The binder covers a surface on an AP2 domain protein from Methanobrevibacter filiformis, made of short strands, the lysine-rich loops between them and the start of the chain. Tyrosine and isoleucine side chains on the strands offer nonpolar surface amid the charges.

The target sequence: MSTSEHKNVYYNKKTNKWVAILTKKEKIIFKEHFKTENDAYLAVEEKKKELESNKDTSLIRTVKPFGGAGAHVNLPKKLIGKTVRIIIEE

The starting binder, a nanobody: EVQLVESGGGVVQPGGSLRLSCVASRIDYNLDFVAWYRQTPGNQRDWLATIPLRGPPQYADSVKGRFTVSRDNAKNTVYLQMNSLRPEDTALYYCRDLIEDYWGQGTLVTVSS

In silico complex, binder last:
């Protein structure tokens, strides 16, 4: 009964720990080890929420100088005519 | 220590089919999350397919529609069914366990007329 019912949670016998794993095609985008199955589950669910938030709501761009007193950021052409909210990352 | 073992490689003509198998060297190690790769000399290993214990498999665009990964949990075996083989599919094929990062030694597939 070492197999988890949670889709992204496995038991690693080598480390004697529970593993939360997310993959996308060839990439392992999240892999972390935890003492309990529940901790692994919570961690992978938190990571899924983080990735969905980034995918749905944000572009990350570096603001660059433009002209003498201005600055700019390049955005996809599909956003022409749209209103955007800018969040400053520290 | 666990070793993965691939089998089923060989020589086949273009348009042919092969089925590769992946098993663990220890009977008590379950193959719950496995990926297939291939490698040609002088190049990096290319990912082909991944099969989790729960959920659908995923495929590289280059093999989608031609290759199918599957599992037989009663035999603790993962398969790669390769159809419509082309000369560019000639490579050493590996399975990898993504949970504990075990690899096999590879099985050679040669597609040649």
């Amino acid at each position: 009964m070492s197999t988890s019912e949670h889709k992204n949670v496995y038991y690693n016998k080598k480390t004697n720990k529970w593993v939360a794993i997310l993959t996308k095609k060839e990439k392992i985008i999240f892999k972390e080890h935890f003492k309990t199955e529940n901790d692994a589950y919570l961690a992978v669910e938190e990571k899924k929420k983080e990735l969905e938030s980034n995918k749905d709501t944000s572009l990350i761009r570096t603001v660059k100088p433009f002209g003498g007193a201005g600055a700019h950021v390049n955005l996809p052409k599909k956003l022409i005519g749209k209103t955007v909210r800018i969040i400053i990352e520290e | 220590e666990v070793q993965l073992v691939e089998s089923g490689g060989g020589v086949v003509q273009p348009g042919g089919s092969l089925r590769l198998s992946c098993v663990a060297s220890r009977i008590d190690y379950n193959l719950d999350f496995v990926a297939w790769y291939r490698q040609t000399p002088g190049n990096q290993r290319d990912w082909l397919a991944t099969i989790p214990l729960r959920g659908p498999p995923q495929y590289a665009d280059s093999v989608k529609g031609r290759f199918t990964v599957s599992r037989d949990n009663a035999k603790n075996t993962v398969y790669l069914q390769m159809n419509s083989l082309r000369p560019e599919d000639t490579a050493l094929y590996y399975c990898r366990d993504l949970i504990e990062d075990y690899w096999g030694q590879g099985t050679l597939v040669t597609v040649s007329s």

All structures and binding effects here are predicted by computation, and none is measured. Numbering runs sequentially along each chain, without antibody conventions, and every edit is in the binder.

At the outset, the binder's CDR1 loop rests F33 on the target's Y10, I21 and T23. CDR2 reaches the target's first few residues and, together with the framework, its K25 loop. CDR3 lies along target residues N12 to K14 and hydrogen-bonds to K31. Each mutant is made from the best design so far and compared with it.

The first mutant carries Q58→E in CDR2, and predicted binding is stronger. The glutamine hydrogen-bonds to the backbone of the target's K25. Glutamate keeps that bond and also packs against the lysine, where a negative charge is plausibly welcome. The edit is carried forward.

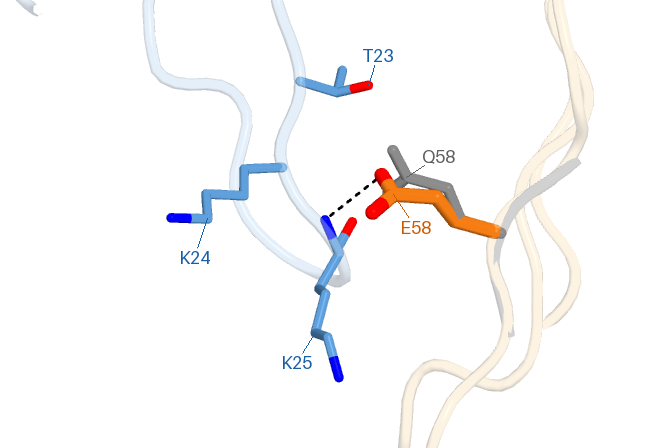
Q58→E beside target residues T23, K24 and K25, with the old side chain gray, the new one orange and the target's residues blue. Only one of the repeated predictions is pictured each time, with dashes for its possible hydrogen bonds; the text goes by what most predictions agree on, which may be fewer bonds.

With D32→A in CDR1, predicted affinity decreases. Aspartate and alanine both lie against the target's Y10, so the contacts do not explain the loss, though a methyl group may simply cover less of the ring. D32 stays.

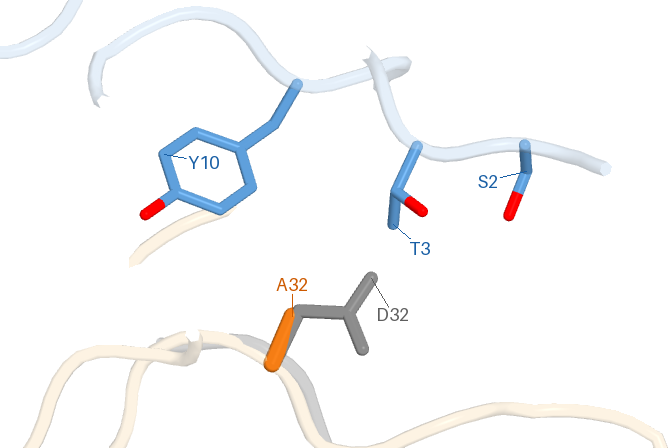
D32→A with target residues S2, T3 and Y10.

Pairing Y59→F in CDR2 with E100→L in CDR3 leaves predicted binding essentially unchanged. Position 59 gives up only a glancing contact with the target's K25. Leucine at 100 still packs on the target's N12 and K14, but loses its contact with K13 and the glutamate's hydrogen bonds to that loop. Those bonds seem dispensable in this pairing. Neither edit is kept.

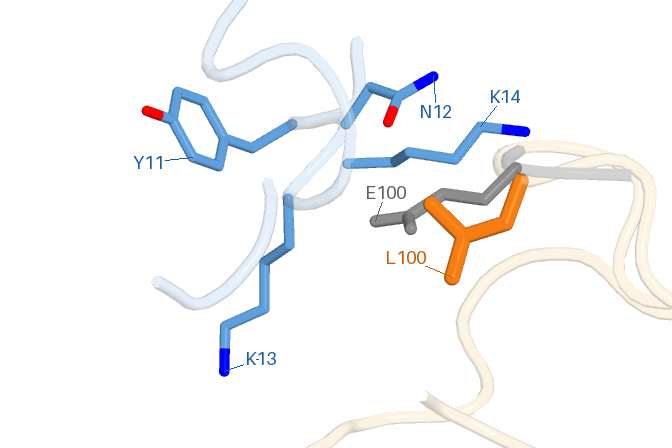
E100→L with target residues Y11, N12, K13 and K14.

The mutant with L53→I and E100→W ranks far worse, and no reliable complex is predicted. In CDR2, L53 only grazes the target's T3 and Y10, whereas E100 fits against the N12 to K14 loop. Tryptophan may be too bulky there, although the two edits cannot be separated. Both are dropped.

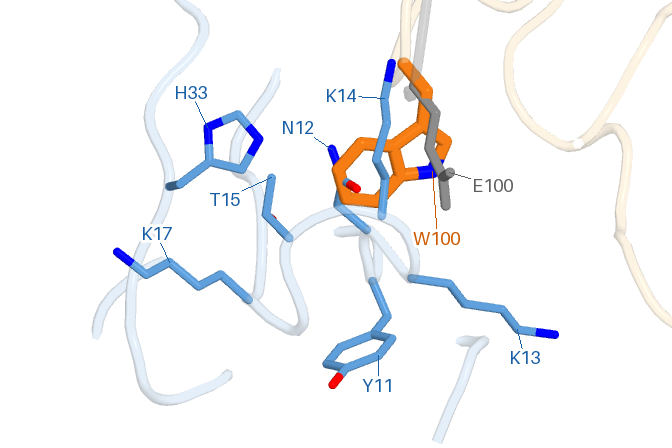
E100→W laid onto the earlier design's pose, near target residues N12, K13 and K14.

F33→Y together with I99→V makes no real difference to predicted binding. Tyrosine keeps the ring's packing on the target's Y10, I21 and T23 and adds a hydrogen bond to T23. Valine, like isoleucine, packs on the target's Y10 and N12 and bonds through its backbone to N12 and K31. These similar side chains appear to do the same jobs, and the best design so far stands.

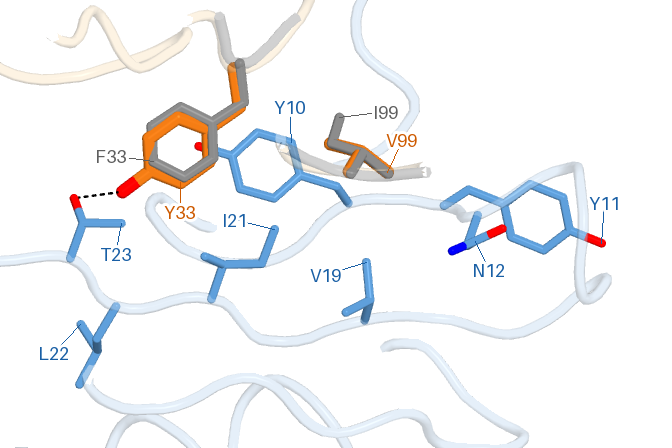
F33→Y and I99→V with target residues Y10, N12, I21 and T23.

Two CDR3 edits, L98→E and E100→Y, are predicted to impair binding severely. L98 ordinarily makes a backbone hydrogen bond to the target's K31, and E100 holds the K13 and K14 backbone, but this mutant has no dependable placement on the target. The new charge, the large ring or both could be responsible. Neither is retained.

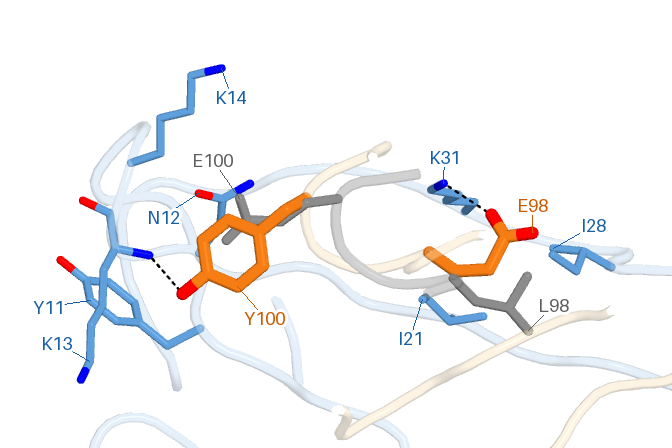
L98→E and E100→Y among target residues N12, K13, K14, I21, I28 and K31.

Predicted binding is also much weaker with P52→V in CDR2 and R96→L at the base of CDR3. The original residues merely brush the target's Y10 and I28, respectively, yet the mutant yields no convincing complex. So little contact cannot explain the loss; one or both residues may instead support the binder's loop shapes. The pair is discarded.

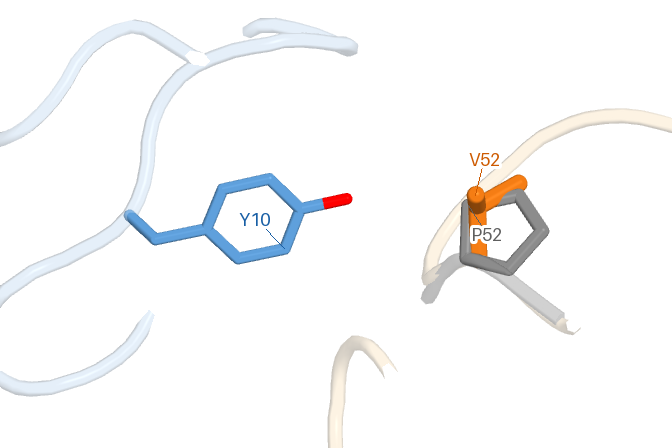
P52→V laid onto the earlier design's pose, beside the target's Y10.

Combining E58→Q with E100→W greatly reduces predicted binding, leaving the binding mode uncertain. The first edit just restores the starting glutamine, which sits comfortably by the target's K25 in the original complex. That points to tryptophan as the main problem, probably because it crowds the target's N12 to K14 loop. Both glutamates stay.

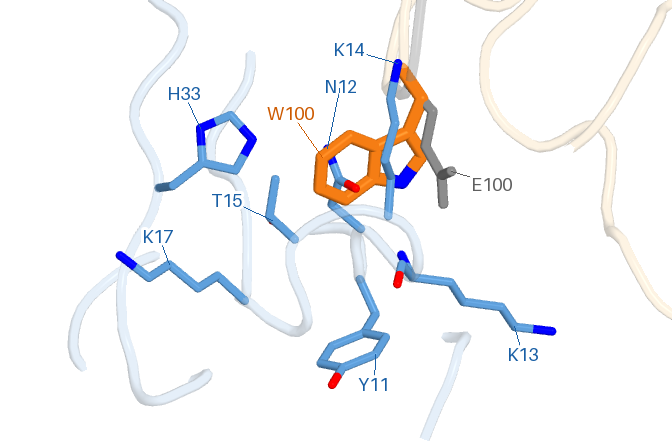
E100→W on the earlier design's pose, with target residues Y11 to T15, K17 and H33.

The mutant carrying R54→K and L98→F ranks worse. In CDR2, lysine still packs on the target's E5 and K7 but lacks arginine's hydrogen bond to the S4 backbone. Phenylalanine keeps the backbone bond to the target's K31 and adds packing on T23 and I28. The lost bond is a possible cause, but the ring could also fit poorly despite its extra contacts. Neither edit is adopted.

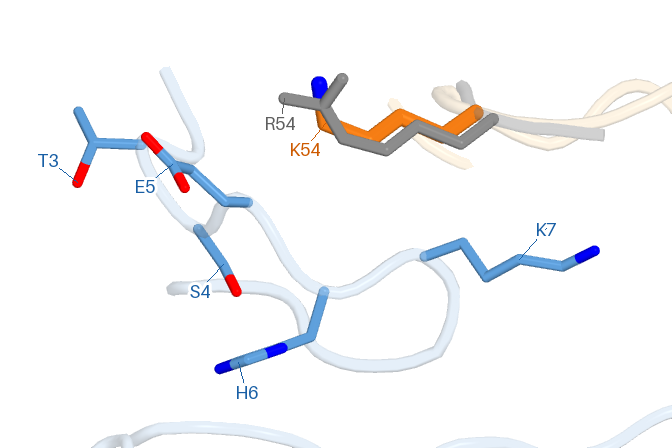
R54→K along target residues T3 to K7.

With N30→H in CDR1 and G55→E in CDR2, predicted affinity increases. Asparagine has no lasting contact with the target, while histidine packs on its M1 and hydrogen-bonds to that residue's backbone. Glycine only skims the target's K7, while glutamate packs against it and hydrogen-bonds to N8. The binder's L53 also gains a backbone bond to the target's Y10, suggesting that CDR2 settles more closely. Both edits enter the best design so far.

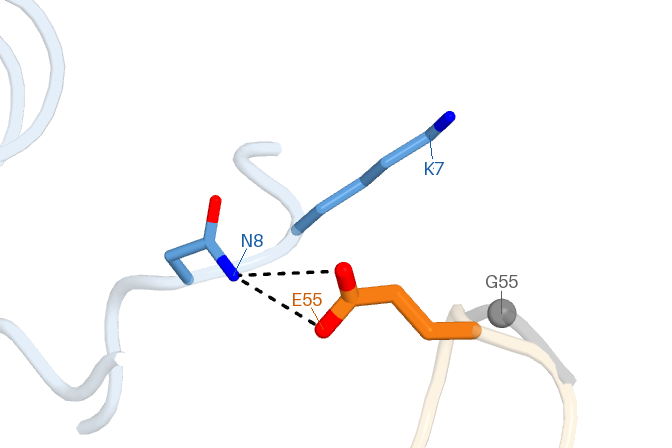
G55→E with target residues K7 and N8.

After H30→N and E55→S, predicted binding is about the same. The contacts with the target's M1 and N8 vanish, leaving asparagine just within reach of T3 and serine of K7. This qualifies the previous lesson, since those contacts are evidently not required. Perhaps what helps is having a residue other than glycine at 55, which would restrain the loop. H30 and E55 remain.

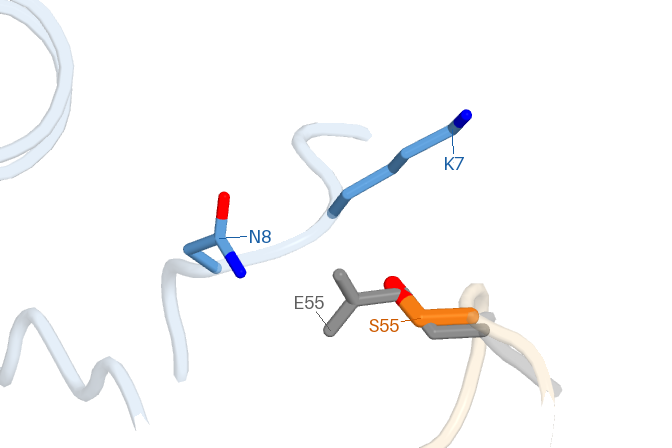
E55→S with target residues K7 and N8.

The CDR1 edits D28→E and D32→Y are predicted to improve binding. Position 28 makes the same backbone hydrogen bond to the target's K13 with either acid. At 32, aspartate lies against the target's M1 and Y10, whereas tyrosine covers T3 and Y10, and the binder's L53 now packs on Y10 as well. Fuller burial of that target ring is a reasonable explanation, though neither edit is tested alone. Both are carried forward.

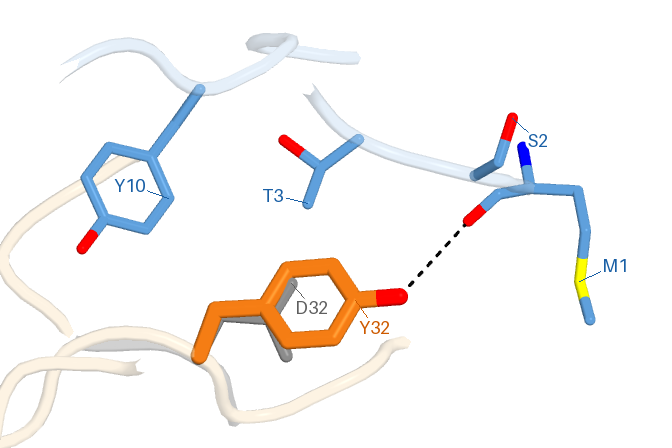
D32→Y with target residues M1, S2, T3 and Y10.

For Y32→S with F33→Y, predicted binding is weaker. Serine still touches the target's Y10 but no longer packs on T3. Tyrosine at 33 keeps the phenylalanine's packing and again bonds to the target's T23. Since it appeared harmless in an earlier pairing, the smaller side chain at 32 is the likelier cause. The mutant is set aside.

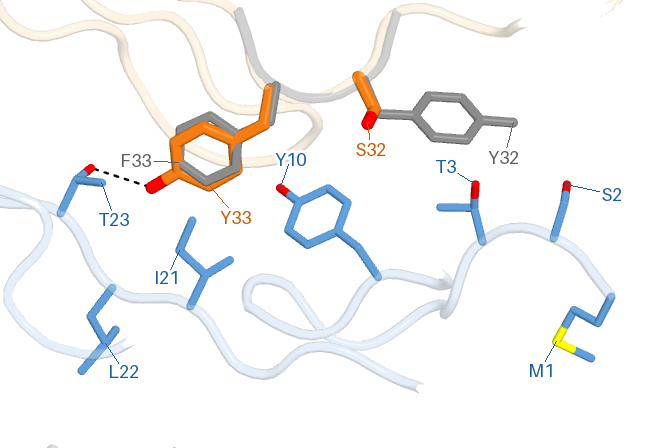
Y32→S and F33→Y with target residues T3, Y10, I21 and T23.

I99→Q with E100→H sharply lowers predicted affinity, and no trustworthy arrangement of the complex emerges. The pair replaces a nonpolar side chain on the target's Y10 and N12 with a polar one, and puts another ring where glutamate meets K13 and K14. Either change could unseat CDR3, so I99 and E100 are kept.

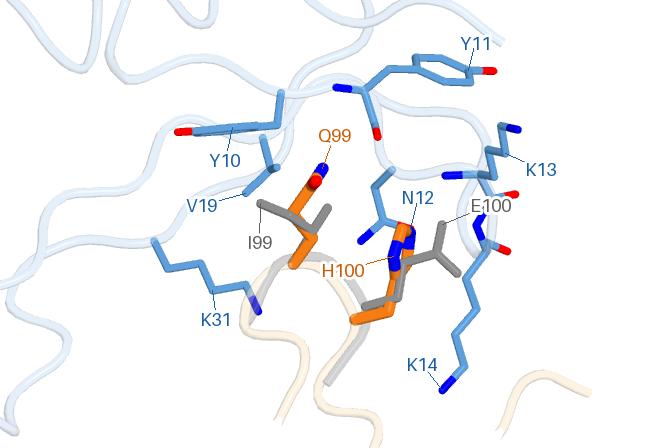
I99→Q and E100→H laid onto the earlier design's pose, with target residues Y10 to K14, V19 and K31.

The single edit F33→S ranks far worse. Phenylalanine spans the target's Y10, I21 and T23, and with serine the binder has no well-defined predicted position. A small polar side chain presumably leaves this largely nonpolar patch uncovered. Here the loss belongs to one edit, and F33 stays.

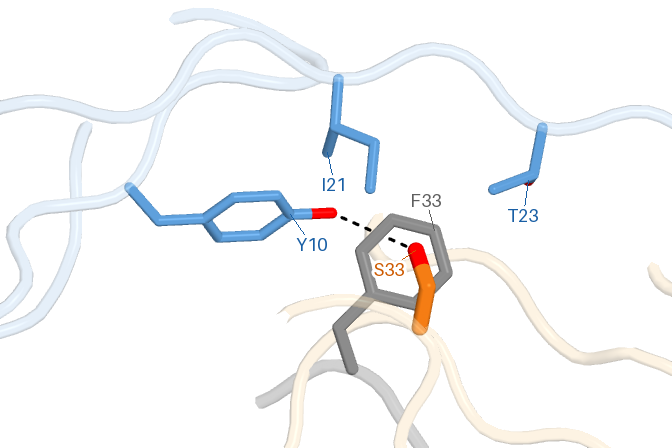
F33→S facing target residues Y10, I21 and T23.

L98→Q reduces predicted binding. The backbone bond to the target's K31 survives, and the binder's D101 gains a salt bridge to that lysine. However, the binder's E100 loses its packing on the target's K13 and its bond to the K14 backbone. A polar side chain at 98 seems to shift CDR3, so one new salt bridge need not mean a better interface. Leucine is retained.

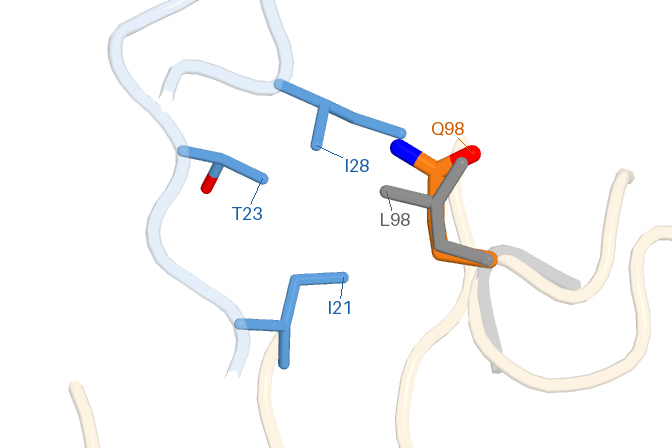
L98→Q near target residues I21, T23 and I28.

Restoring two starting residues, Y32→D and E55→G, makes predicted binding much weaker. Position 32 keeps the target's Y10 but loses T3, while position 55 loses its bond to N8 and nearly all contact with K7. The binder's L53 also loses its backbone bond to Y10, and a salt bridge from its D101 to the target's K31 does not compensate. The result supports Y32 and E55 jointly, and both stay.

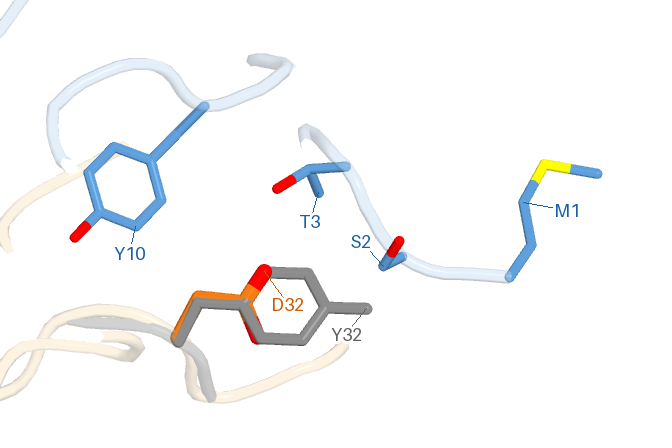
Y32→D with target residues M1, S2, T3 and Y10.

L98→D on its own is predicted to impair binding greatly, with no credible complex to inspect. Although leucine's backbone bonds to the target's K31, its side chain lies near I21, T23 and I28. A charge is probably costly in those mostly nonpolar surroundings, consistent with the earlier mutant containing E98. The edit is rejected.

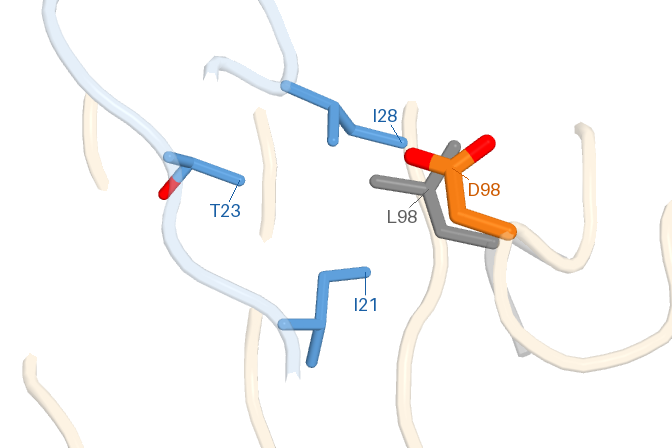
L98→D near target residues I21, T23 and I28.

With T50→D in CDR2, predicted affinity decreases steeply and the binder's placement becomes uncertain. Threonine makes only light contact with the target's T23 and K25, which does not account for so large an effect. Aspartate may bury a charge without a partner or disturb the binder's own structure. T50 is kept.

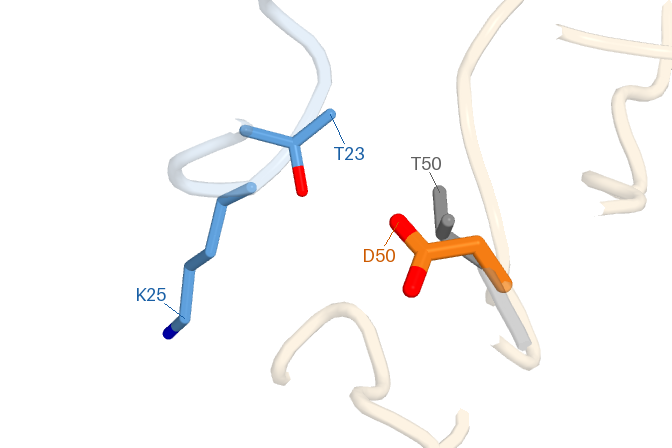
T50→D beside target residues T23 and K25.

The best design overall carries D28→E, N30→H, D32→Y, G55→E and Q58→E. It ranks far better than the start, with moderate confidence in its predicted interface.

Its sequence: EVQLVESGGGVVQPGGSLRLSCVASRIEYHLYFVAWYRQTPGNQRDWLATIPLREPPEYADSVKGRFTVSRDNAKNTVYLQMNSLRPEDTALYYCRDLIEDYWGQGTLVTVSS

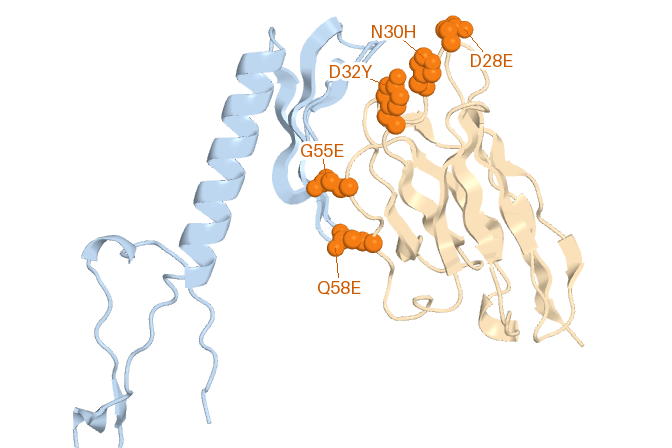
The whole final complex, with the target pale blue, the binder pale orange and the side chains that differ from the start as orange spheres.

For this target, the predictions favor nonpolar cover over the strands and polar contacts around the loops. The binder's position 33 needs an aromatic ring across the target's Y10, I21 and T23, and tyrosine appears to suit 32, against T3 and Y10. In CDR3, leucine is preferred at 98 and a branched nonpolar residue at 99, with their backbones bonding to the target's K31 and, from 99, N12. Glutamate fits at 100, and leucine seems tolerated. In CDR2, the favored set is arginine at 54 by the target's S4, glutamate or serine at 55 by K7, and glutamate at 58 by K25.

The predictions argue against small side chains at binder positions 32 and 33, polar or acidic ones at 98, and aspartate at 50. Every mutant with an aromatic ring at 100 fares badly, though each has a second edit. P52 and R96 are best left in place, since replacing them together is very costly in predicted binding despite their slight contact with the target.